The target was a biotin/lipoyl-binding protein from Eubacteriales. Its binding site combined an exposed stretch of strand with neighbouring loops, offering a methionine-rich patch, accessible backbone groups and a few charged side chains.

Target sequence: MKKYKVNVNGTDYEITVELLGEVPSQNISSTSSASSTSPSNVSPTPSTNSSVTKITSPMPGTLLAINVSLGATVKKGDTLMILEAMKMENEILAPKDGKICALHFTKGATVESGTLLCEIQ

Starting sequence of the 81-residue helical minibinder: SIREKIEFFREFRDMLKRAAREDLVIDERELDRRHRYVEDFLREVEENGLGGSEDVMKARELAQMARHYYETYLEARRAAS

Predicted starting complex, target first:
């Protein structure tokens, strides 16, 4: 058994040489990465004001029509789009007066229950 | 009967749509009573998983739409206050 003095990044290490089934660098990259990657949570989260109203789909279906476009002004009770589900056409109505600030889908899109369709500010 | 439930959910859906379009206020006791009925039915269908007939599926779909319009109505009330 032979002991070696190895200097790594300015720090001396004592290692024992043994037969490895793989190249020696594999363990170093796994171990070193785990201790150096503290700032892994870089998530740019856009701040959304509570005044934005999100319109979600109540059930799976297909958007038959989109009656509004991005930046369009709508009134409370206006039909925003028509959702087809199980042989019924269902109107998605505006809950308030406002402007469409986000529109995530177009005519003919298939959506699932709870899918965010658009946003009104 | 299931057909009575279909009619109930259809009426509630239409009432909520009219209220949203005409900016009407629904009596809170009536609204809560109808909403609870919708939620009880949907919970029962989900828990029992016994929706084999077309009429049950139609009632479920109408109840889901009534729930959706109920939520839209509540959002409209908050925005107005």
């Amino acid at each position: 058994m032979k002991k070696y003095k190895v200097n790594v990044n300015g720090t001396d290490y004592e290692i024992t040489v043994e037969l490895l089934g793989e190249v020696p660098s594999q363990n170093i990259s796994s171990t070193s990465s785990a201790s150096s990657t503290s700032p892994s949570n870089v998530s740019p989260t856009p701040s959304t004001n509570s005044s934005v109203t999100k319109i979600t789909s109540p059930m799976p279906g297909t958007l038959l029509a989109i009656n509004v476009s991005l930046g369009a002004t709508v009134k409370k009770g206006d039909t925003l789009m028509i959702l087809e589900a199980m042989k019924m056409e269902n109107e998605i109505l505006a809950p308030k007066d406002g402007k469409i600030c986000a529109l995530h889908f177009t005519k003919g899109a298939t959506v699932e229950s709870g899918t965010l369709l658009c946003e009104i500010q | 009967s299931i057909r009575e439930k279909i009619e109930f959910f259809r009426e509630f859906r239409d009432m909520l749509k009219r209220a949203a379009r005409e900016d009407l206020v629904i009596d809170e006791r009536e609204l809560d009573r109808r909403h609870r009925y919708v939620e009880d039915f949907l919970r029962e269908v989900e828990e029992n998983g016994l929706g084999g007939s077309e009429d049950v599926m139609k009632a479920r779909e109408l109840a889901q739409m009534a729930r959706h319009y109920y939520e839209t109505y509540l959002e409209a009330r908050r925005a107005a206050s």

All structures and binding effects described here were predicted by computation, and none was measured in an experiment. In the starting model, the binder's helix 3 ran from the target's Met59, Met86 and Met88, along the strand from Asn90 to Leu93, to Pro95. Helix 1 and the loop after it formed salt bridges with the target's Glu91 and Lys76. Each candidate was made from the incumbent, the best design so far, and compared with it. Mutations always refer to the binder.

Y69M weakened predicted affinity for the target. The binder's Tyr69, on helix 3, had hydrogen-bonded to the backbone of target Glu91 and rested against Leu93. Methionine keeps hydrophobic bulk but cannot donate that bond, a plausible cause of the loss, although the candidate could not be placed reliably on the target. Tyrosine stayed.

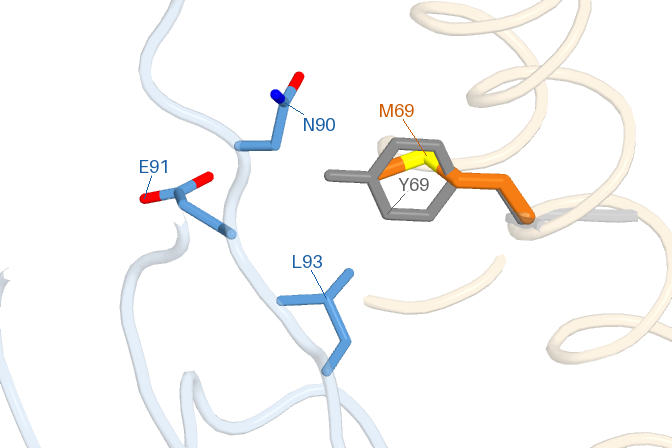
Y69M is overlaid on the earlier pose, with the old side chain gray, the new one orange, and target Asn90, Glu91 and Leu93 blue. The close-ups each come from a single predicted structure, whose polar contacts are dashed; the text counts only contacts that most of the models share.

Carrying E61N, the binder was predicted to attach more firmly. Glu61, on helix 3, had lain against target Met59, Met86 and Met88. Asn61 still touched Met86 and Met88 and added a hydrogen bond to the backbone of Ala85. A neutral amide probably suited this greasy patch better than a carboxylate, which is costly to take out of water. Elsewhere, binder Lys17, Arg21 and Lys58 gained contacts with target Leu93, Gly77 and Met88, respectively. This candidate became the incumbent.

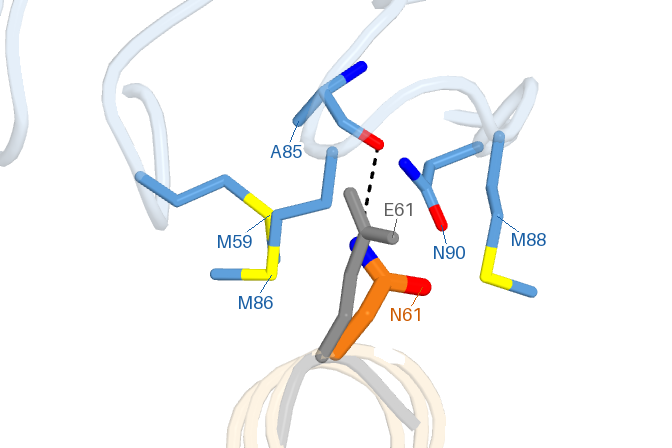
E61N is shown near target Met59, Ala85, Met86, Met88 and Asn90, with the old binder overlaid on the new pose.

Computed affinity following H68I turned out far lower, and the mutation was dropped. His68, on the binder's helix 3, had leaned on target Pro58. No trustworthy pose emerged for the candidate, so it was only a guess that a branched, wholly nonpolar side chain fitted poorly there.

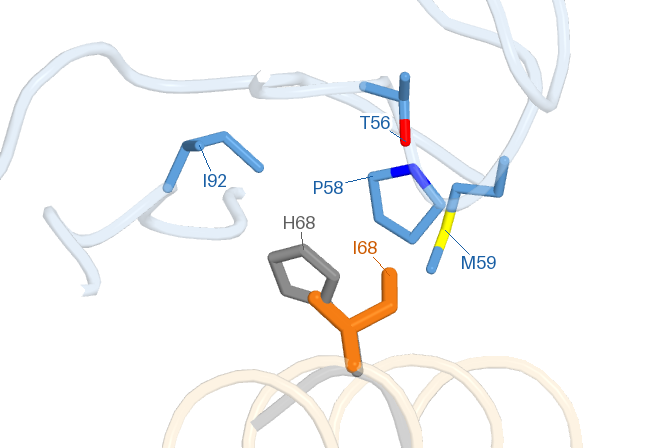
H68I is overlaid on the earlier pose beside target Thr56, Pro58, Met59 and Ile92.

A20I improved predicted affinity and was carried forward. Ala20, on helix 1, had only grazed target Lys76, Gly77 and Leu93. Ile20 reached Ala94 as well, though its contacts remained light. The larger side chain may have filled some spare room or steadied the binder itself, but the contacts alone hardly explained the gain.

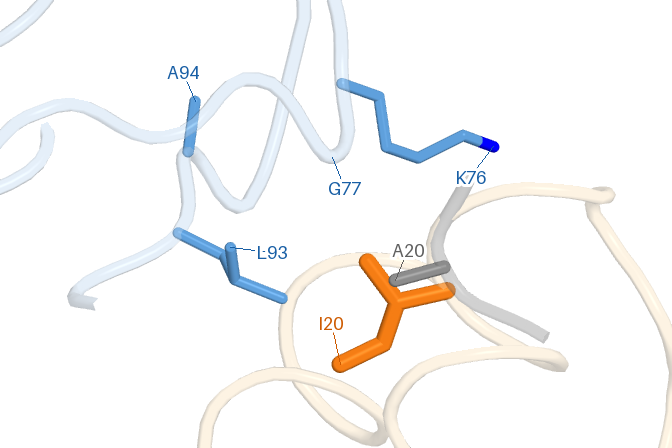
A20I is shown with target Lys76, Gly77, Leu93 and Ala94.

With N61T/A76K, the binder was expected to attach much less firmly. Thr61 stayed among the target's methionines but lacked the hydrogen bonds that the incumbent's Asn61 made to target Ala85 and Asn90. Farther along helix 3, the new lysine touched the target's own Lys76, as alanine had. Lost hydrogen bonds and neighbouring positive charges could each have hurt, and neither mutation was kept.

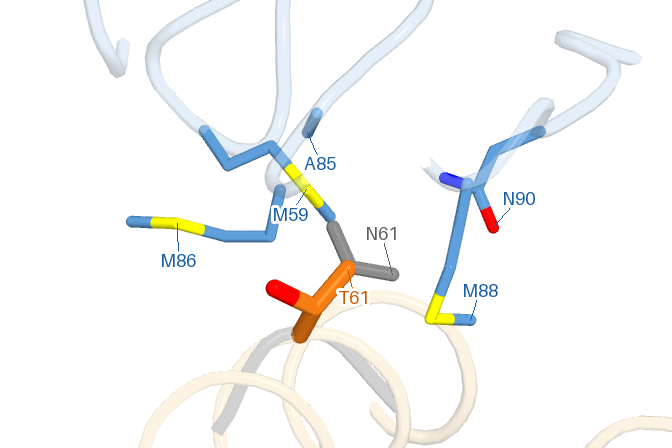
N61T is shown near target Met59, Ala85, Met86, Met88 and Asn90, with the old binder overlaid on the new pose.

Modelled affinity after M65S/T72L came out far lower, so the incumbent stood. On helix 3, Met65 had covered target Met59 and Asn90, whereas the small Ser65 offered only a hydrogen bond to Asn90. Leu72 kept threonine's contact with target Pro95 and added Leu93. Hydrogen bonds from binder Arg21 to target Gly77 and from binder Asn61 to target Asn90 also disappeared. Losing methionine's packing seemed a likely cost, but the two mutations were not separated.

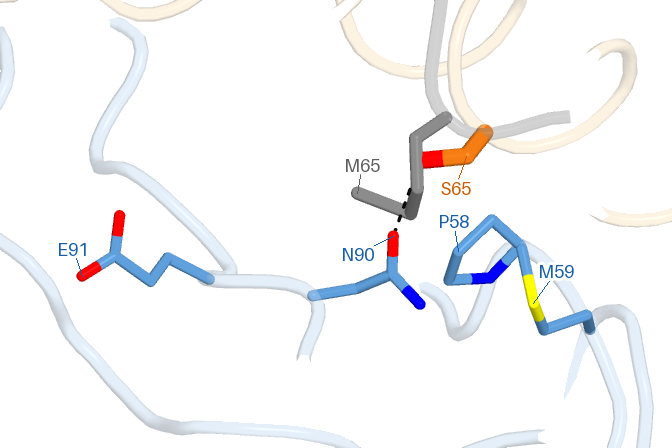
M65S is shown with target Pro58, Met59, Asn90 and Glu91.

A76I left predicted affinity about as it was. Isoleucine lay against target Lys76 just as the binder's Ala76 had, while neighbouring Glu75 lost touch with target Pro95. Extra hydrophobic bulk apparently bought little at this end of helix 3, and alanine remained.

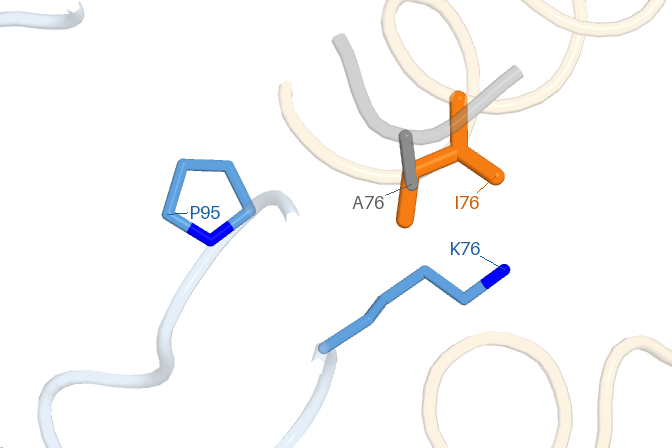
A76I is shown with target Lys76 and Pro95.

Carrying R21I, the binder was predicted to attach with roughly equal firmness. Arg21, on helix 1, had hydrogen-bonded to the target's Gly77 backbone and Thr79 and formed a salt bridge with Glu91. Ile21 merely touched Gly77. Exposed polar interactions compete with water, which may explain why such an impressive network was dispensable. The incumbent kept its arginine.

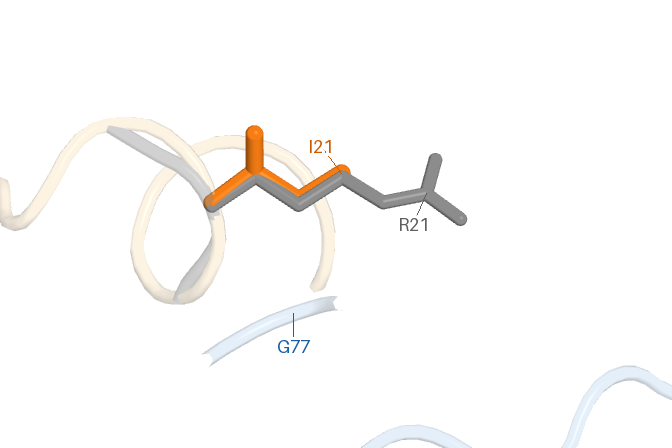
R21I is shown beside target Gly77, with the old binder overlaid on the new pose.

Predicted affinity following D23L turned out lower. Asp23, in the loop after the binder's helix 1, had formed a salt bridge with target Lys76. Leucine could rest against that lysine but not balance its charge. Other contacts shifted both ways, including a new hydrogen bond from the binder's Ala76 backbone to the same lysine and a lost one from binder Asn61 to target Asn90. The charge pair appeared useful, and Asp23 stayed.

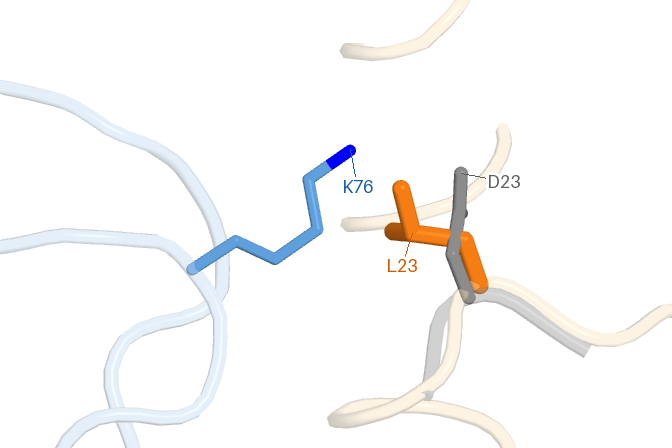
D23L is shown beside target Lys76, with the old binder overlaid on the new pose.

Q64Y/H68N improved computed affinity, and both helix 3 mutations entered the incumbent. Gln64 had touched only target Met59, while Tyr64 spanned Met59 and Met86. Asn68 preserved histidine's contact with target Pro58. Aromatic rings pack well against methionine, making tyrosine an attractive explanation, but neither mutation was tried alone.

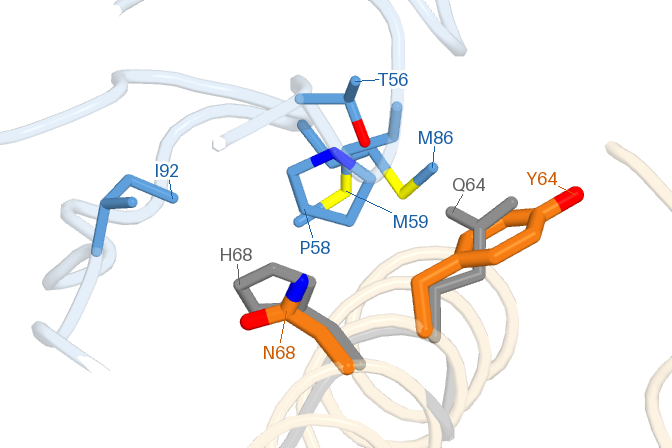
Q64Y/H68N is shown with target Thr56, Pro58, Met59, Met86 and Ile92.

With K17Y/T72M, the binder was expected to hold the target far less firmly. Lys17, on helix 1, had paired with target Glu91 and lain along Leu93, while Thr72, on helix 3, had met target Pro95. The candidate's placement was too uncertain to assign new contacts. Removing the positive charge or crowding the proline might have been responsible, and the pair was discarded.

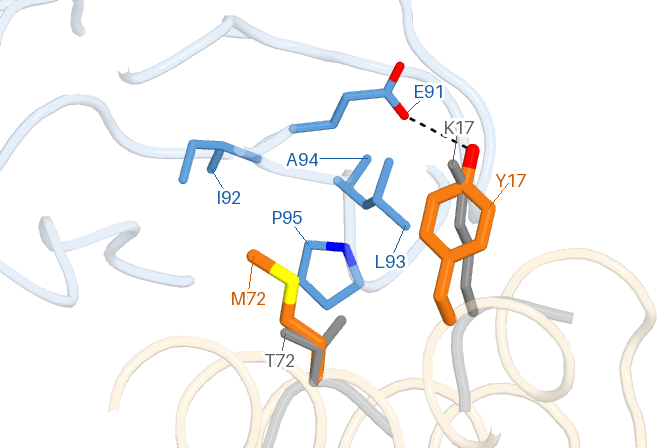
K17Y/T72M is shown with target Glu91, Ile92, Leu93, Ala94 and Pro95.

Modelled affinity after N61E, a return to the starting residue, came out lower. Glu61 hydrogen-bonded to the backbone of target Met86, Lys87 and Met88 but gave up asparagine's bonds to Ala85 and Asn90. Binder Glu54 reached target Lys87, while binder Lys58 and Tyr64 lost their contacts with Met88 and Met86, respectively. The new bonds perhaps failed to repay the cost of burying a charge and disturbing nearby packing. Asn61 was retained.

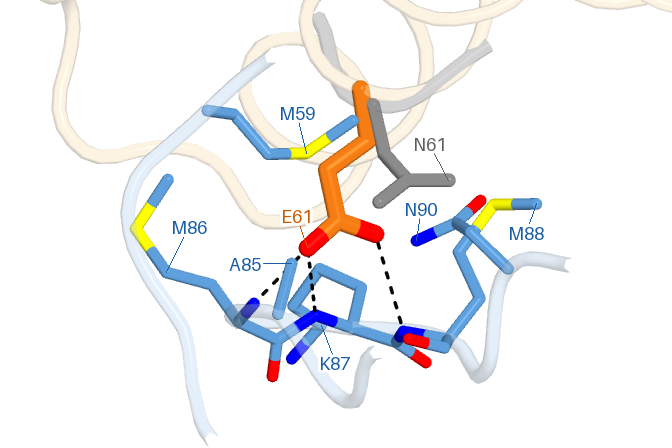
N61E is shown with target Met59, Ala85, Met86, Lys87, Met88 and Asn90.

F8I/N61E weakened predicted affinity and was set aside. Position 8, on helix 1, made no lasting contact with the target as either residue. Glu61 repeated its exchange of hydrogen bonds, and binder Lys58, Arg60 and Tyr64 lost packing against the target's methionines. Since N61E had been unfavorable alone, it could account for this result without any effect of F8I.

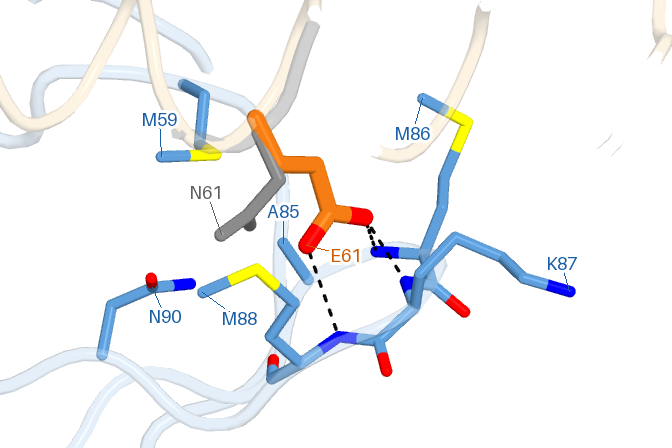
N61E, from F8I/N61E, is shown with target Met59, Ala85, Met86, Lys87, Met88 and Asn90.

Carrying I20H/R60Y, the binder was predicted to attach much less firmly. Ile20 had sat lightly against the target around Gly77 and Leu93, and Arg60, on helix 3, had touched target Met86. A polar ring may have suited position 20 poorly, but without a dependable pose or separate variants the cause stayed open. The incumbent was unchanged.

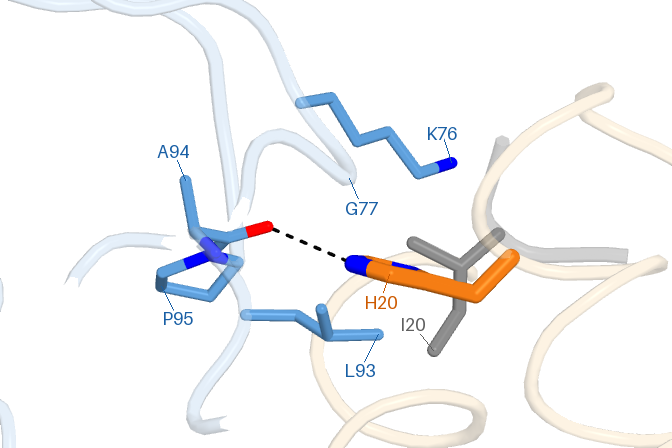
I20H is shown with target Lys76, Gly77, Leu93, Ala94 and Pro95.

Computed affinity following Y64L/R67K turned out lower. Leu64 still touched target Met59 but no longer Met86, and position 67, also on helix 3, had no persistent target contact before or after. Binder Arg60 and Asn61 also lost touch with Met86, and Asn61 lost its bond to target Asn90. This fitted a role for the broad tyrosine ring, although R67K could have contributed. Neither mutation was adopted.

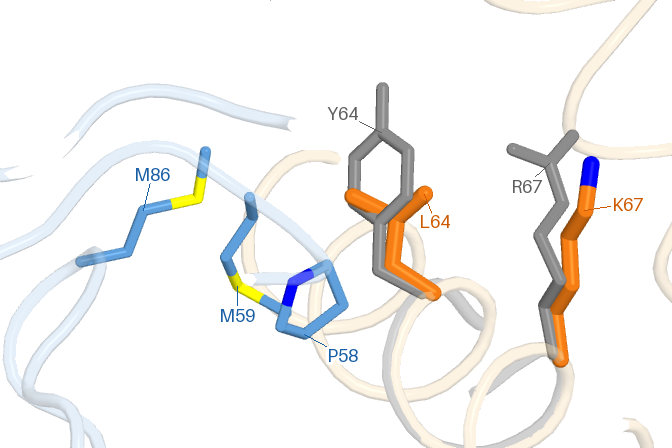
Y64L/R67K is shown with target Pro58, Met59 and Met86.

K58Y/A76E greatly weakened predicted affinity and was rejected. On helix 3, Tyr58 touched target Met88 as lysine had, and Glu76 gained a salt bridge with target Lys76. However, binder Asn61 lost its hydrogen bonds to target Ala85 and Asn90, and binder Arg60 left Met86. One reading was that the pair unsettled the helix over the methionine patch, costing more than the salt bridge could return.

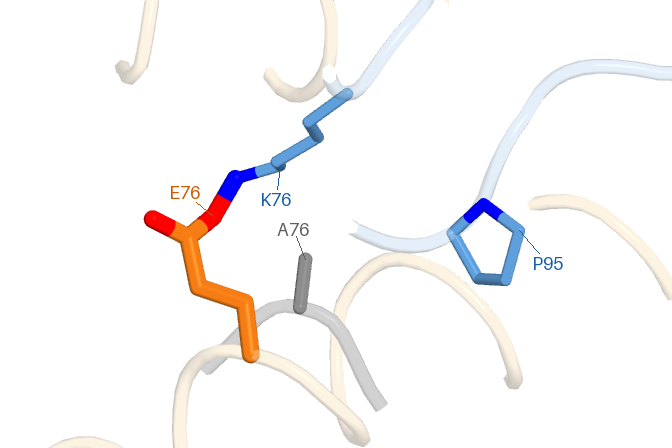
A76E is shown with target Lys76 and Pro95.

With K17R, the binder was expected to attach about as firmly as before. Arginine reproduced lysine's salt bridge to target Glu91 and its contact with Leu93, suggesting that either long, positive side chain served. Lys17 stayed.

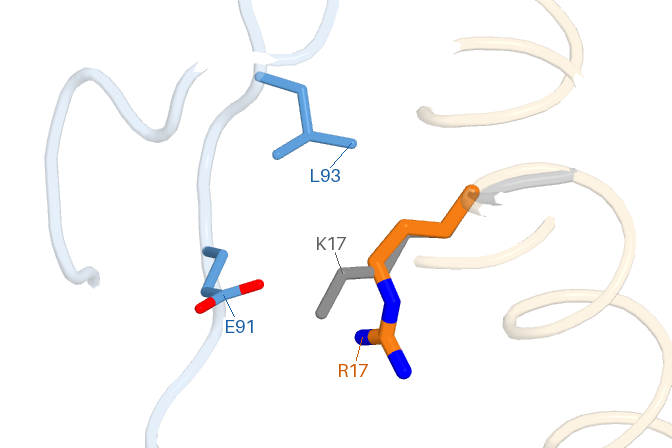
K17R is shown near target Glu91 and Leu93, with the old binder overlaid on the new pose.

The best design overall carried A20I/E61N/Q64Y/H68N. Its predicted binding was far better than that of the starting design, and its interface was modelled with confidence.

Final sequence: SIREKIEFFREFRDMLKRAIREDLVIDERELDRRHRYVEDFLREVEENGLGGSEDVMKARNLAYMARNYYETYLEARRAAS

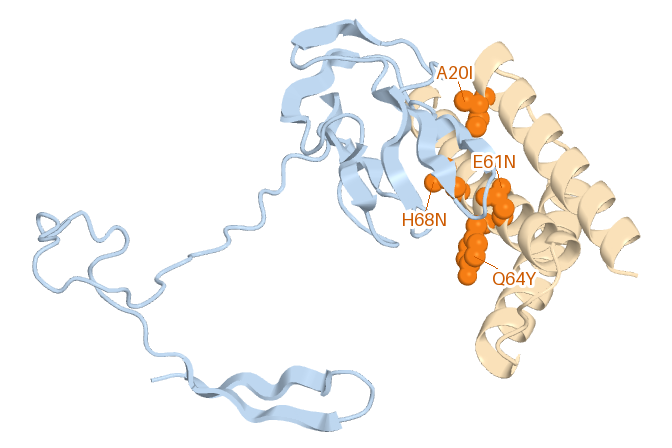
The whole final complex is shown with the target pale blue, the binder pale orange, and the side chains changed by A20I/E61N/Q64Y/H68N as orange spheres.

Taken together, the predictions favored a binder whose helix 3 covered the target's methionine patch while satisfying nearby polar groups. The clearest preference was for a neutral amide at binder position 61, bonding to target Ala85 and Asn90. Around it, the better designs had an aromatic Tyr64 and a long, hydrophobic Met65, though the evidence for both came from paired mutations. Tyr69 supplied a hydrogen bond to the target's strand, and position 68 accommodated polar histidine or asparagine. Outside that helix, the predictions favored a nonpolar Ile20 and an acidic Asp23 facing target Lys76, and accepted either lysine or arginine at position 17 facing target Glu91. Binder positions 21 and 76 tolerated isoleucine without benefit.

The predictions argued against glutamate at binder position 61, isoleucine at 68, methionine at 69 and leucine at 23. Larger residues at 72, charges at 76, histidine at 20 and tyrosines at 17, 58 or 60 appeared only in pairs that fared badly, so they warranted caution without being individually blamed. Above all, added contacts were not predicted to pay when they came with disruption around the binder's Asn61.